The target was the DUF2922 family protein from Andreesenia angusta.

Target sequence: MELLRTDLQLEVVLANGEEDKFLIRDVNPEMSDLYVTEMAGIIAETFEIKGQNITRVKDVSIIKTNRVQHELPA

Starting nanobody binder, numbered sequentially: EVQLQASGGGLVQPGGSLRLSCAASGISVSELVVSWYRQAPGKQREVVATIIDATVILYQDSVEGRFTISRDMAKNTVYLQMNSLKPEDTAVYFCNAIDFANPRLRYWGQGTQVTVSS

The two are predicted to dock like this:
Amino acid sequence: MELLRTDLQLEVVLANGEEDKFLIRDVNPEMSDLYVTEMAGIIAETFEIKGQNITRVKDVSIIKTNRVQHELPA
Amino acid sequence: EVQLQASGGGLVQPGGSLRLSCAASGISVSELVVSWYRQAPGKQREVVATIIDATVILYQDSVEGRFTISRDMAKNTVYLQMNSLKPEDTAVYFCNAIDFANPRLRYWGQGTQVTVSS
Repeated sequence: MELLRTDLQLEVVLANGEEDKFLIRDVNPEMSDLYVTEMAGIIAETFEIKGQNITRVKDVSIIKTNRVQHELPA
Repeated sequence: EVQLQASGGGLVQPGGSLRLSCAASGISVSELVVSWYRQAPGKQREVVATIIDATVILYQDSVEGRFTISRDMAKNTVYLQMNSLKPEDTAVYFCNAIDFANPRLRYWGQGTQVTVSS
């Protein structure tokens, strides 16, 4: 099994009450749960989406894409 | 003493490019979450791009694909490469840093003017 890519997906609530999902592609696959949690908090404090402040992080997901090679018969 | 020095602004024509620099002293950029903000006359300051580490980078929709934020650890500097500049990008640009391990510690650099005009 070969890990090809790790992506980080956040689901957030915006100041206008709308929810949004966004993807941060090709992140470090070895981030700890604590690091991810702290990072999500900093993103919510500093970043804006569609001109809106983030009021809550609803979910954080790590998405791993793997390749499994088959050995072909000779 | 932690200091941030922003530089690299200037006057360019639409479609041009500039690279802004935010040089840090007193702390390694590896310990910082660095954001570029901009403020146009009469408008509120807005975040443009944020780098949390080498792989976690966020951009505002209006600049994604045109601007690139990056770090040079040897020079202890964060860059904002701005390509395909538009008049709407005209603003004073500021770098901001947050100590990741102690997020109540926040630092601002002085602004650098970017003007995109014919």

All structures and effects on binding described here were computational predictions, not measurements.

The first variant, p.Asp53Asn/p.Phe100Tyr, altered the binder's Asp53 (CDR2), which hydrogen-bonded to target Tyr35, and Phe100 (CDR3), which lay against target Tyr35, Glu38, Met39 and Ile42. Predicted affinity was far lower than for the starting design, which remained the template. The complex could not be modelled reliably, so no contacts explained the loss.

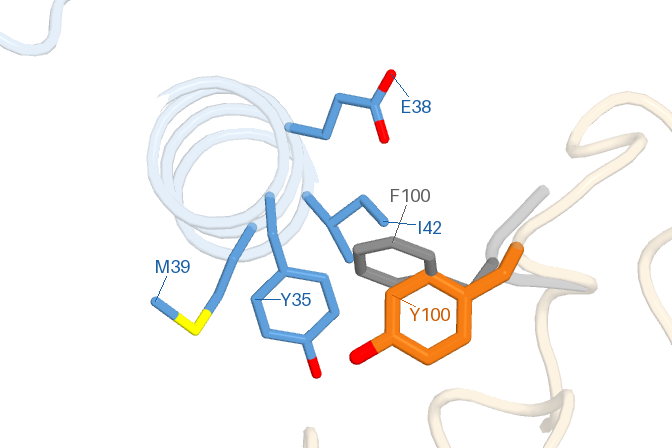
p.Phe100Tyr laid onto the earlier pose near target Tyr35, Glu38, Met39 and Ile42, with the old side chain gray, the new one orange and target residues blue. Throughout, dashed lines are the polar contacts of just the one model drawn; the text goes by what most predictions agree on, which may be fewer bonds.

In p.Phe100Arg/p.Pro103Arg, the same phenylalanine was replaced along with CDR3 Pro103, which had no consistent target contact. The pair was predicted to be beneficial and became the template. Arg100 lay against target Tyr35 and Met39, hydrogen-bonded to Tyr35 and formed a salt bridge with Glu38, while Arg103 reached Ile42 and paired with Glu45. Arginine's long stem and positive tip probably suited this partly hydrophobic, partly acidic helix.

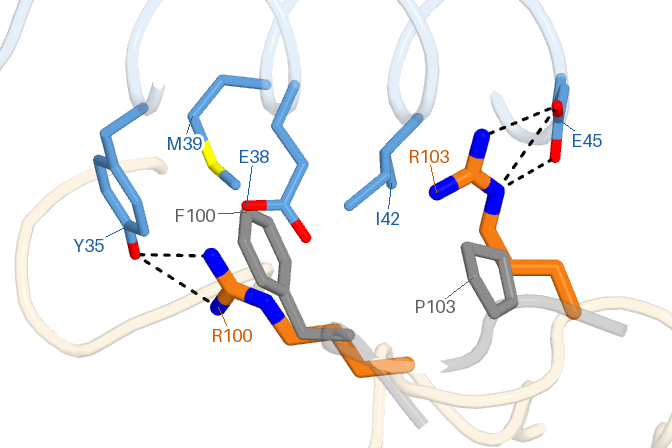
p.Phe100Arg/p.Pro103Arg with target Tyr35, Glu38, Met39, Ile42 and Glu45.

The CDR2 variant p.Val56Pro/p.Ile57Ala changed a valine that touched target Met31 and Met39 and an isoleucine that grazed Ile24. It underperformed badly in silico. Pro56 retained only Met39, Ala57 made no lasting contact, and binder Thr55 lost its hydrogen bond to the target's Asn28 backbone. Proline may have distorted this stretch of CDR2, although it was not tested alone.

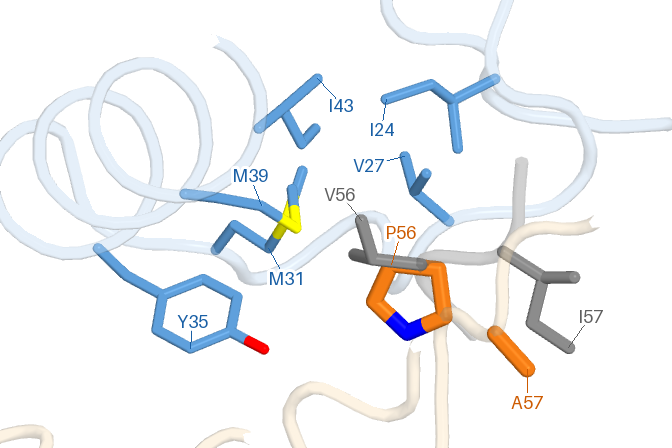
p.Val56Pro/p.Ile57Ala with target Ile24, Val27, Met31 and Met39.

Also in CDR2, p.Thr50Met/p.Ile52Leu replaced Thr50, which rested on target Phe47, and Ile52, which contacted Met39, Ile42 and Ile43. Predicted affinity was higher, and both substitutions were carried forward. Met50 spanned target Ile42, Thr46 and Phe47, while Leu52 kept the isoleucine's partners. The longer, nonpolar methionine and the differently branched leucine plausibly fitted this hydrophobic surface more closely, even though binder Arg100 drew away from target Tyr35.

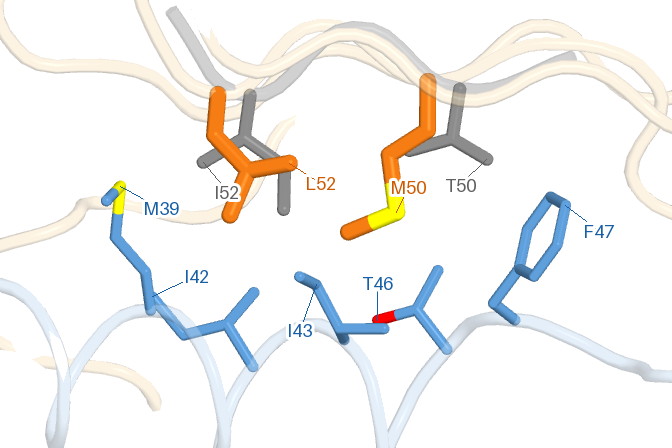
p.Thr50Met/p.Ile52Leu with target Met39, Ile42, Ile43, Thr46 and Phe47.

Before p.Thr55Asp/p.Leu58Ile, binder Thr55 touched target Val27 and Asn28 and hydrogen-bonded to the Asn28 backbone, and CDR2 Leu58 sat among Phe22, Ile24, Ile43 and Phe47. The variant was expected to be a much weaker binder than the template. Asp55 lost target Asn28 altogether, and Ile58 no longer reached Phe22. Removal of the hydroxyl, an added charge near target Asp26 or the altered branching could each have contributed.

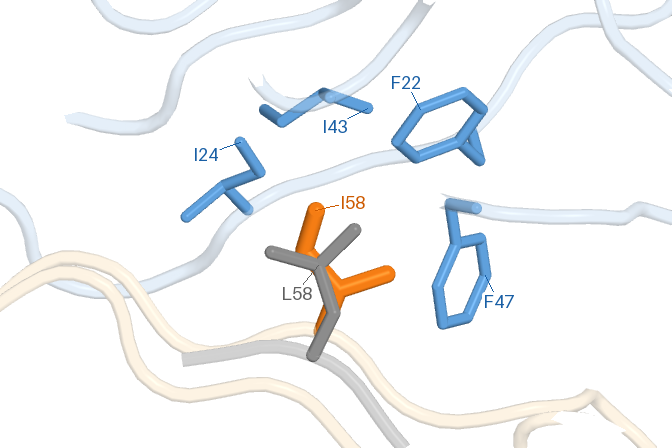
p.Leu58Ile with target Phe22, Ile24, Ile43 and Phe47.

The variant p.Leu52Ile/p.Ile98Val restored isoleucine where leucine contacted target Met39, Ile42 and Ile43, and shortened CDR3 Ile98, which only brushed Ile42 and Thr46. It was predicted to be strongly deleterious. Ile52 missed target Ile42, and Val98 had no persistent partner. Thinner coverage of Ile42 was a possible cause, though Ile52 had reached it in an earlier template.

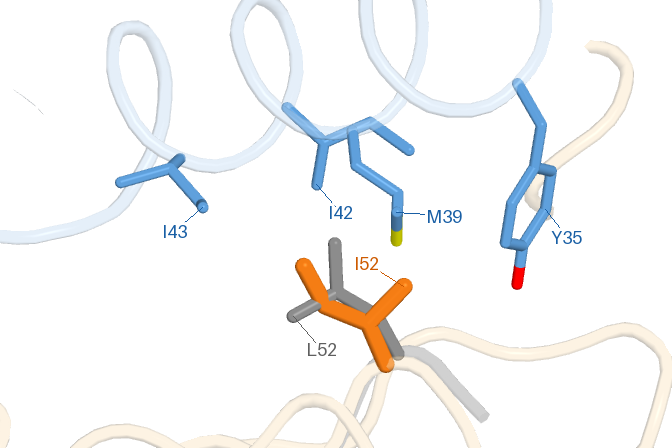
p.Leu52Ile with target Tyr35, Met39, Ile42 and Ile43.

On its own, p.Leu52Phe placed an aromatic ring at the binder site facing target Met39, Ile42 and Ile43. Predicted affinity was lower than the template's. Phe52 gained target Tyr35 but gave up Ile43, and framework Gln60 lost both Phe47 and its hydrogen bond to the Glu48 backbone. The ring was probably too bulky to sit as leucine had, and shifted the binder.

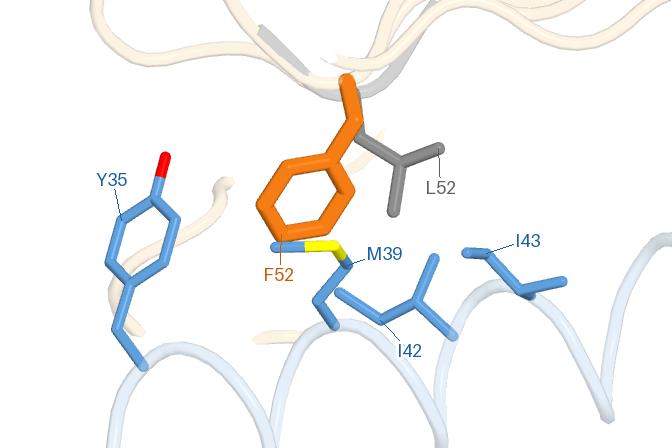
p.Leu52Phe with target Tyr35, Met39, Ile42 and Ile43.

In p.Leu52Val/p.Arg103Leu, that leucine was shortened, and the binder arginine that touched target Ile42 and paired with Glu45 was made nonpolar. The variant fell far below the template in silico. Val52 reached only target Met39, and Leu103 kept Ile42 without the salt bridge. Lost hydrophobic contact and lost charge pairing probably both mattered.

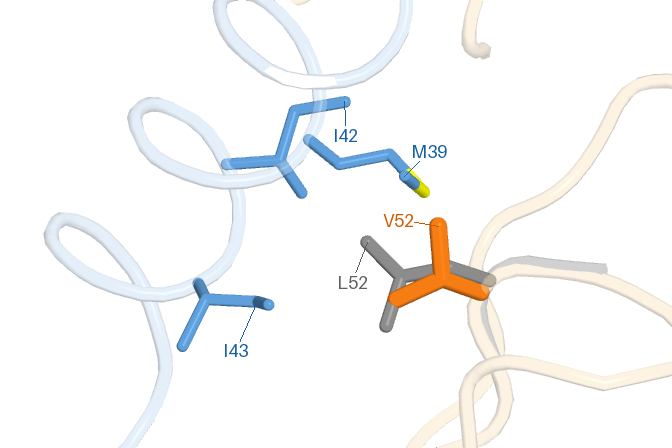
p.Leu52Val with target Met39, Ile42 and Ile43.

The substitutions p.Thr55Ser/p.Ile57Thr trimmed the binder threonine lying against target Val27 and Asn28 and the isoleucine at the margin of Ile24. A weaker binder was expected. Ser55 preserved the threonine's contacts, including the backbone hydrogen bond, and Thr57 still skimmed target Ile24. Binder Gln60 left target Phe47, but the contacts offered no clear explanation.

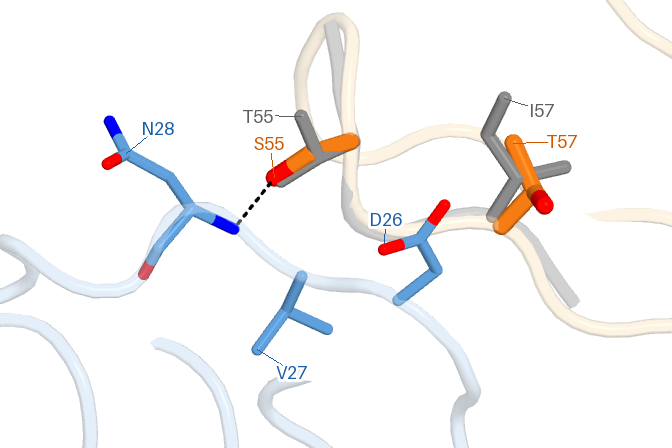
p.Thr55Ser/p.Ile57Thr with target Asp26, Val27 and Asn28.

With p.Val56Ile, one carbon was added to a binder side chain that now contacted target Ile24, Val27 and Met39. The substitution outperformed the template in silico and was retained. Ile56 kept those partners and also reached target Leu8 and Met31, while binder Arg100 settled against Tyr35 and Met39. The extra methyl group apparently filled spare room in a hydrophobic pocket while preserving valine's branching next to the backbone.

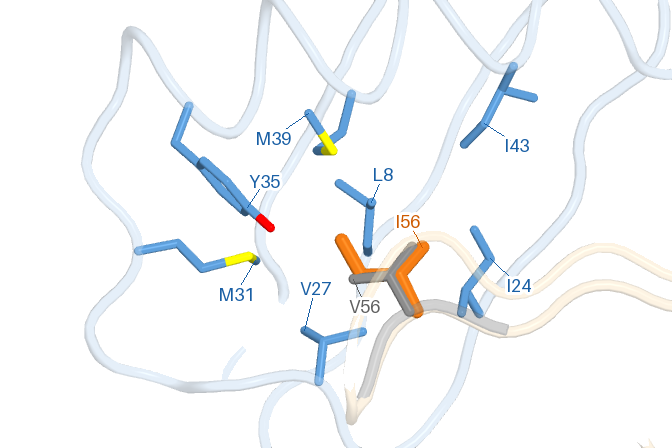
p.Val56Ile with target Leu8, Ile24, Val27, Met31 and Met39.

The variant p.Ile56Leu/p.Leu58Gln changed the occupant of that pocket and the binder leucine lodged among target Phe22, Ile24, Ile43 and Phe47. Predicted affinity dropped sharply. Leu56 lost target Leu8 and Ile24, Gln58 lost Ile24 and Ile43, and binder Gln60 detached from Phe47 and Glu48. A different shape at 56 and a polar amide at 58 probably loosened the hydrophobic core of the interface.

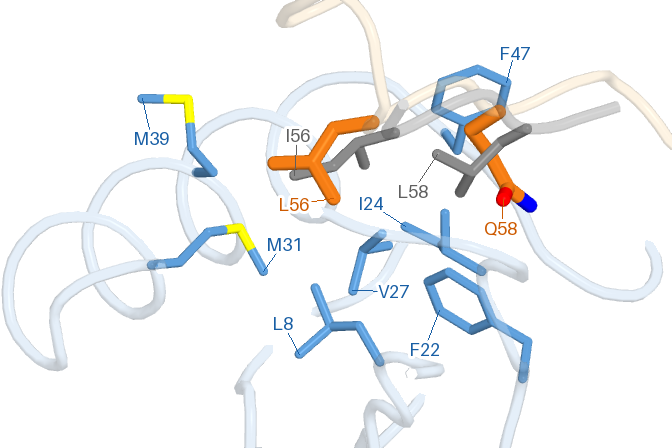
p.Ile56Leu/p.Leu58Gln with target Leu8, Phe22, Ile24, Val27 and Phe47.

Next, p.Ile56Tyr alone replaced the isoleucine enclosed by target Leu8, Ile24, Val27, Met31 and Met39. It was predicted to be highly deleterious. No trustworthy binding arrangement emerged, so new contacts could not be assigned. A large ring with a polar tip presumably exceeded what the pocket could accept.

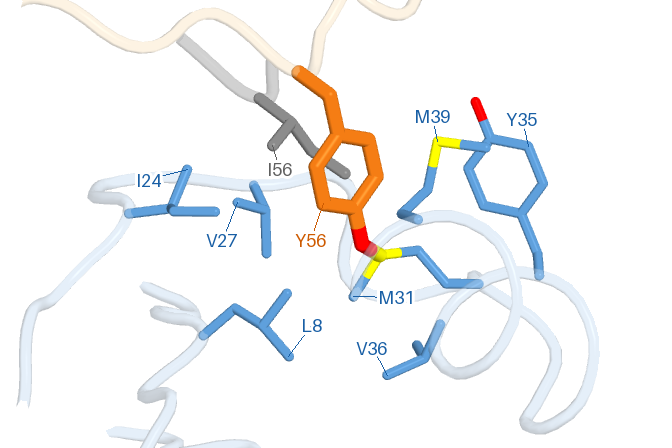
p.Ile56Tyr with target Leu8, Ile24, Val27, Met31, Tyr35 and Met39.

In p.Leu52Ile/p.Thr55Ser, conservative changes were combined at the binder sites facing target Met39, Ile42 and Ile43 and the Val27–Asn28 loop. The result was expected to bind much more weakly. Ser55 again kept its hydrogen bond, whereas Ile52 again missed target Ile42, and binder Arg103 drew back from Gly41 and Glu45. This recurrence suggested a preference for leucine at 52, without isolating it.

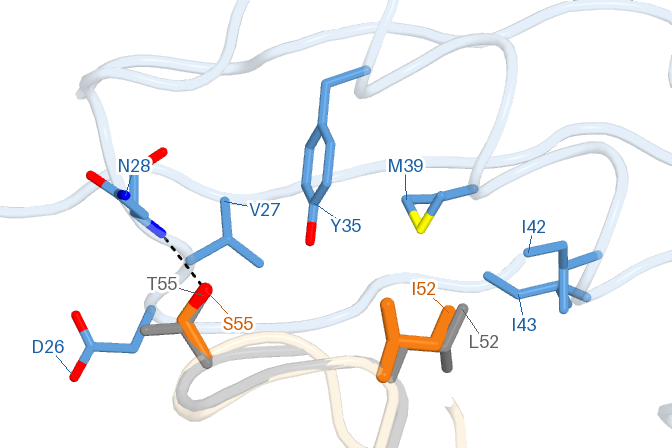
p.Leu52Ile/p.Thr55Ser with target Val27, Asn28, Met39, Ile42 and Ile43.

The variant p.Asp53Val/p.Arg100His removed the binder carboxylate bonded to target Tyr35 and the arginine lying along Tyr35 and Met39. It underperformed the template by a wide margin in silico. Val53 only grazed target Met39, His100 touched Glu38 and Met39, and binder Thr55 separated from Val27 and Asn28. Neither new residue engaged Tyr35, which may have let the neighbouring part of CDR2 slip.

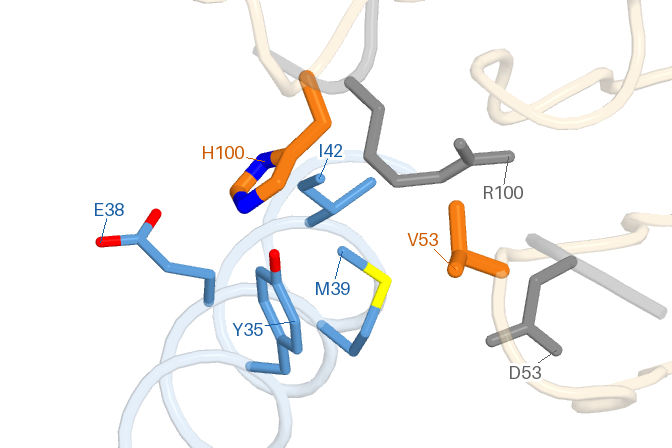
p.Asp53Val/p.Arg100His with target Tyr35, Glu38, Met39 and Ile42.

In p.Ile57Ser/p.Arg103Asn, the binder's Ile57 had been peripheral to target Ile24, whereas Arg103 had run along Gly41, Ile42 and Glu45, forming a salt bridge with Glu45 and a hydrogen bond to the Glu38 backbone. Predicted affinity was much lower. Ser57 stayed peripheral, and Asn103 made no sustained contact, probably because it was too short. Binder Arg104 picked up a salt bridge to target Glu45, which evidently did not compensate.

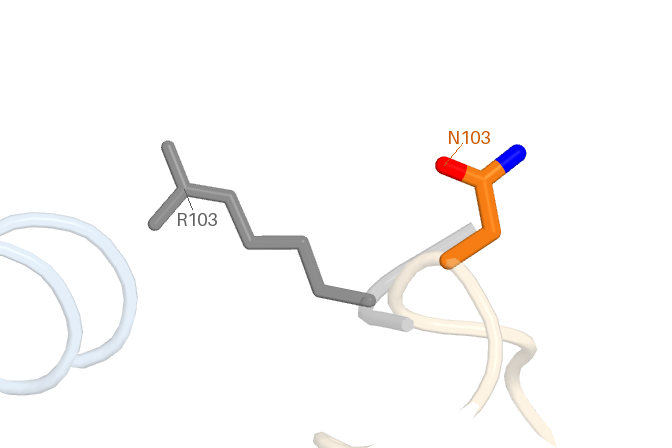
p.Arg103Asn, with the old binder laid onto the new pose and no target residue near enough to draw.

The pair p.Leu52Asp/p.Arg106Asn replaced the binder leucine contacting target Met39, Ile42 and Ile43 and a CDR3 arginine paired with Glu45. A large deleterious effect was predicted. Asp52 abandoned both target isoleucines and hydrogen-bonded to Tyr35, binder Asp53 lost its own bond to that tyrosine, and Asn106 found no regular partner. Placing a charge on a hydrophobic surface and removing a salt bridge were both likely costs.

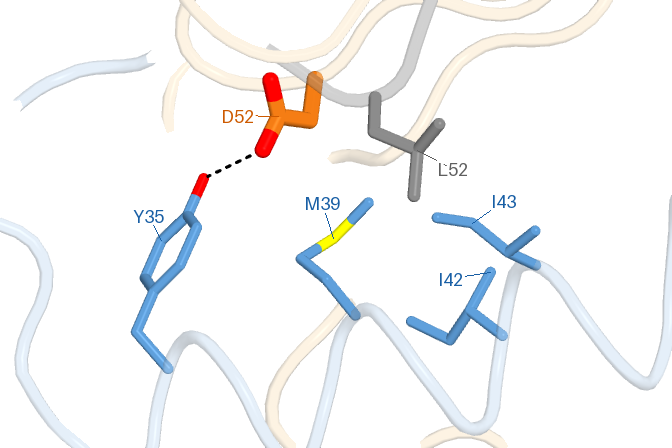
p.Leu52Asp with target Tyr35, Met39, Ile42 and Ile43.

The single substitution p.Asp53Gly deleted the binder side chain that hydrogen-bonded to target Tyr35. The variant was expected to be a far weaker binder. Gly53 made only marginal contact with the tyrosine, while binder Ile56 lost target Val27 and Arg103 loosened from Gly41 and Glu45. The aspartate therefore seemed to anchor the interface, although glycine's flexibility could also have unsettled CDR2.

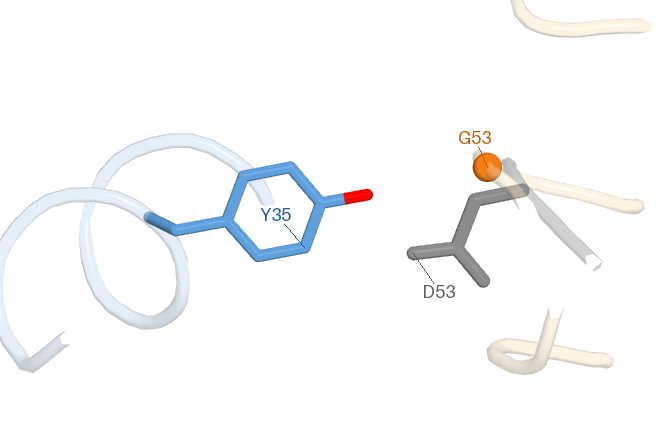
p.Asp53Gly with target Tyr35.

The best design overall was p.Thr50Met/p.Ile52Leu/p.Val56Ile/p.Phe100Arg/p.Pro103Arg. Its interface was modelled with confidence, and its predicted affinity was far higher than that of the starting design.

Final binder sequence: EVQLQASGGGLVQPGGSLRLSCAASGISVSELVVSWYRQAPGKQREVVAMILDATIILYQDSVEGRFTISRDMAKNTVYLQMNSLKPEDTAVYFCNAIDRANRRLRYWGQGTQVTVSS

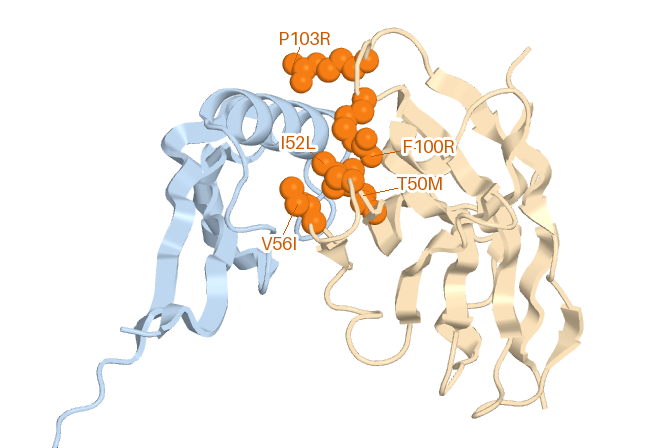
The whole final complex, with the target pale blue, the binder pale orange and side chains that differ from the start as orange spheres.

Taken together, the predictions favored closely fitted nonpolar side chains in CDR2. Binder Ile56 filled the pocket formed by target Leu8, Ile24, Val27, Met31 and Met39, and Leu52 covered Met39, Ile42 and Ile43. Leu58 joined target Phe22 and Ile24 to Ile43 and Phe47, and Met50 lay over Thr46 and Phe47. The unvaried binder residues Val33 and Val47 extended this surface to target Ile42, Phe47 and Glu48.

Around that core, the favored design made hydrogen bonds from binder Asp53 to target Tyr35, Thr55 to the Asn28 backbone and Gln60 to the Glu48 backbone. CDR3 supplied long, positive side chains, with Arg100 against target Tyr35 and Met39, and Arg103 and Arg106 paired with Glu45.

Single substitutions argued against phenylalanine at binder position 52, tyrosine at 56 and glycine at 53. Combined substitutions, whose effects could not be separated, also disfavored shorter, differently branched or polar residues at 52, 56 and 58, replacement of Thr55 or Ile57, and loss of the arginines at 100, 103 and 106.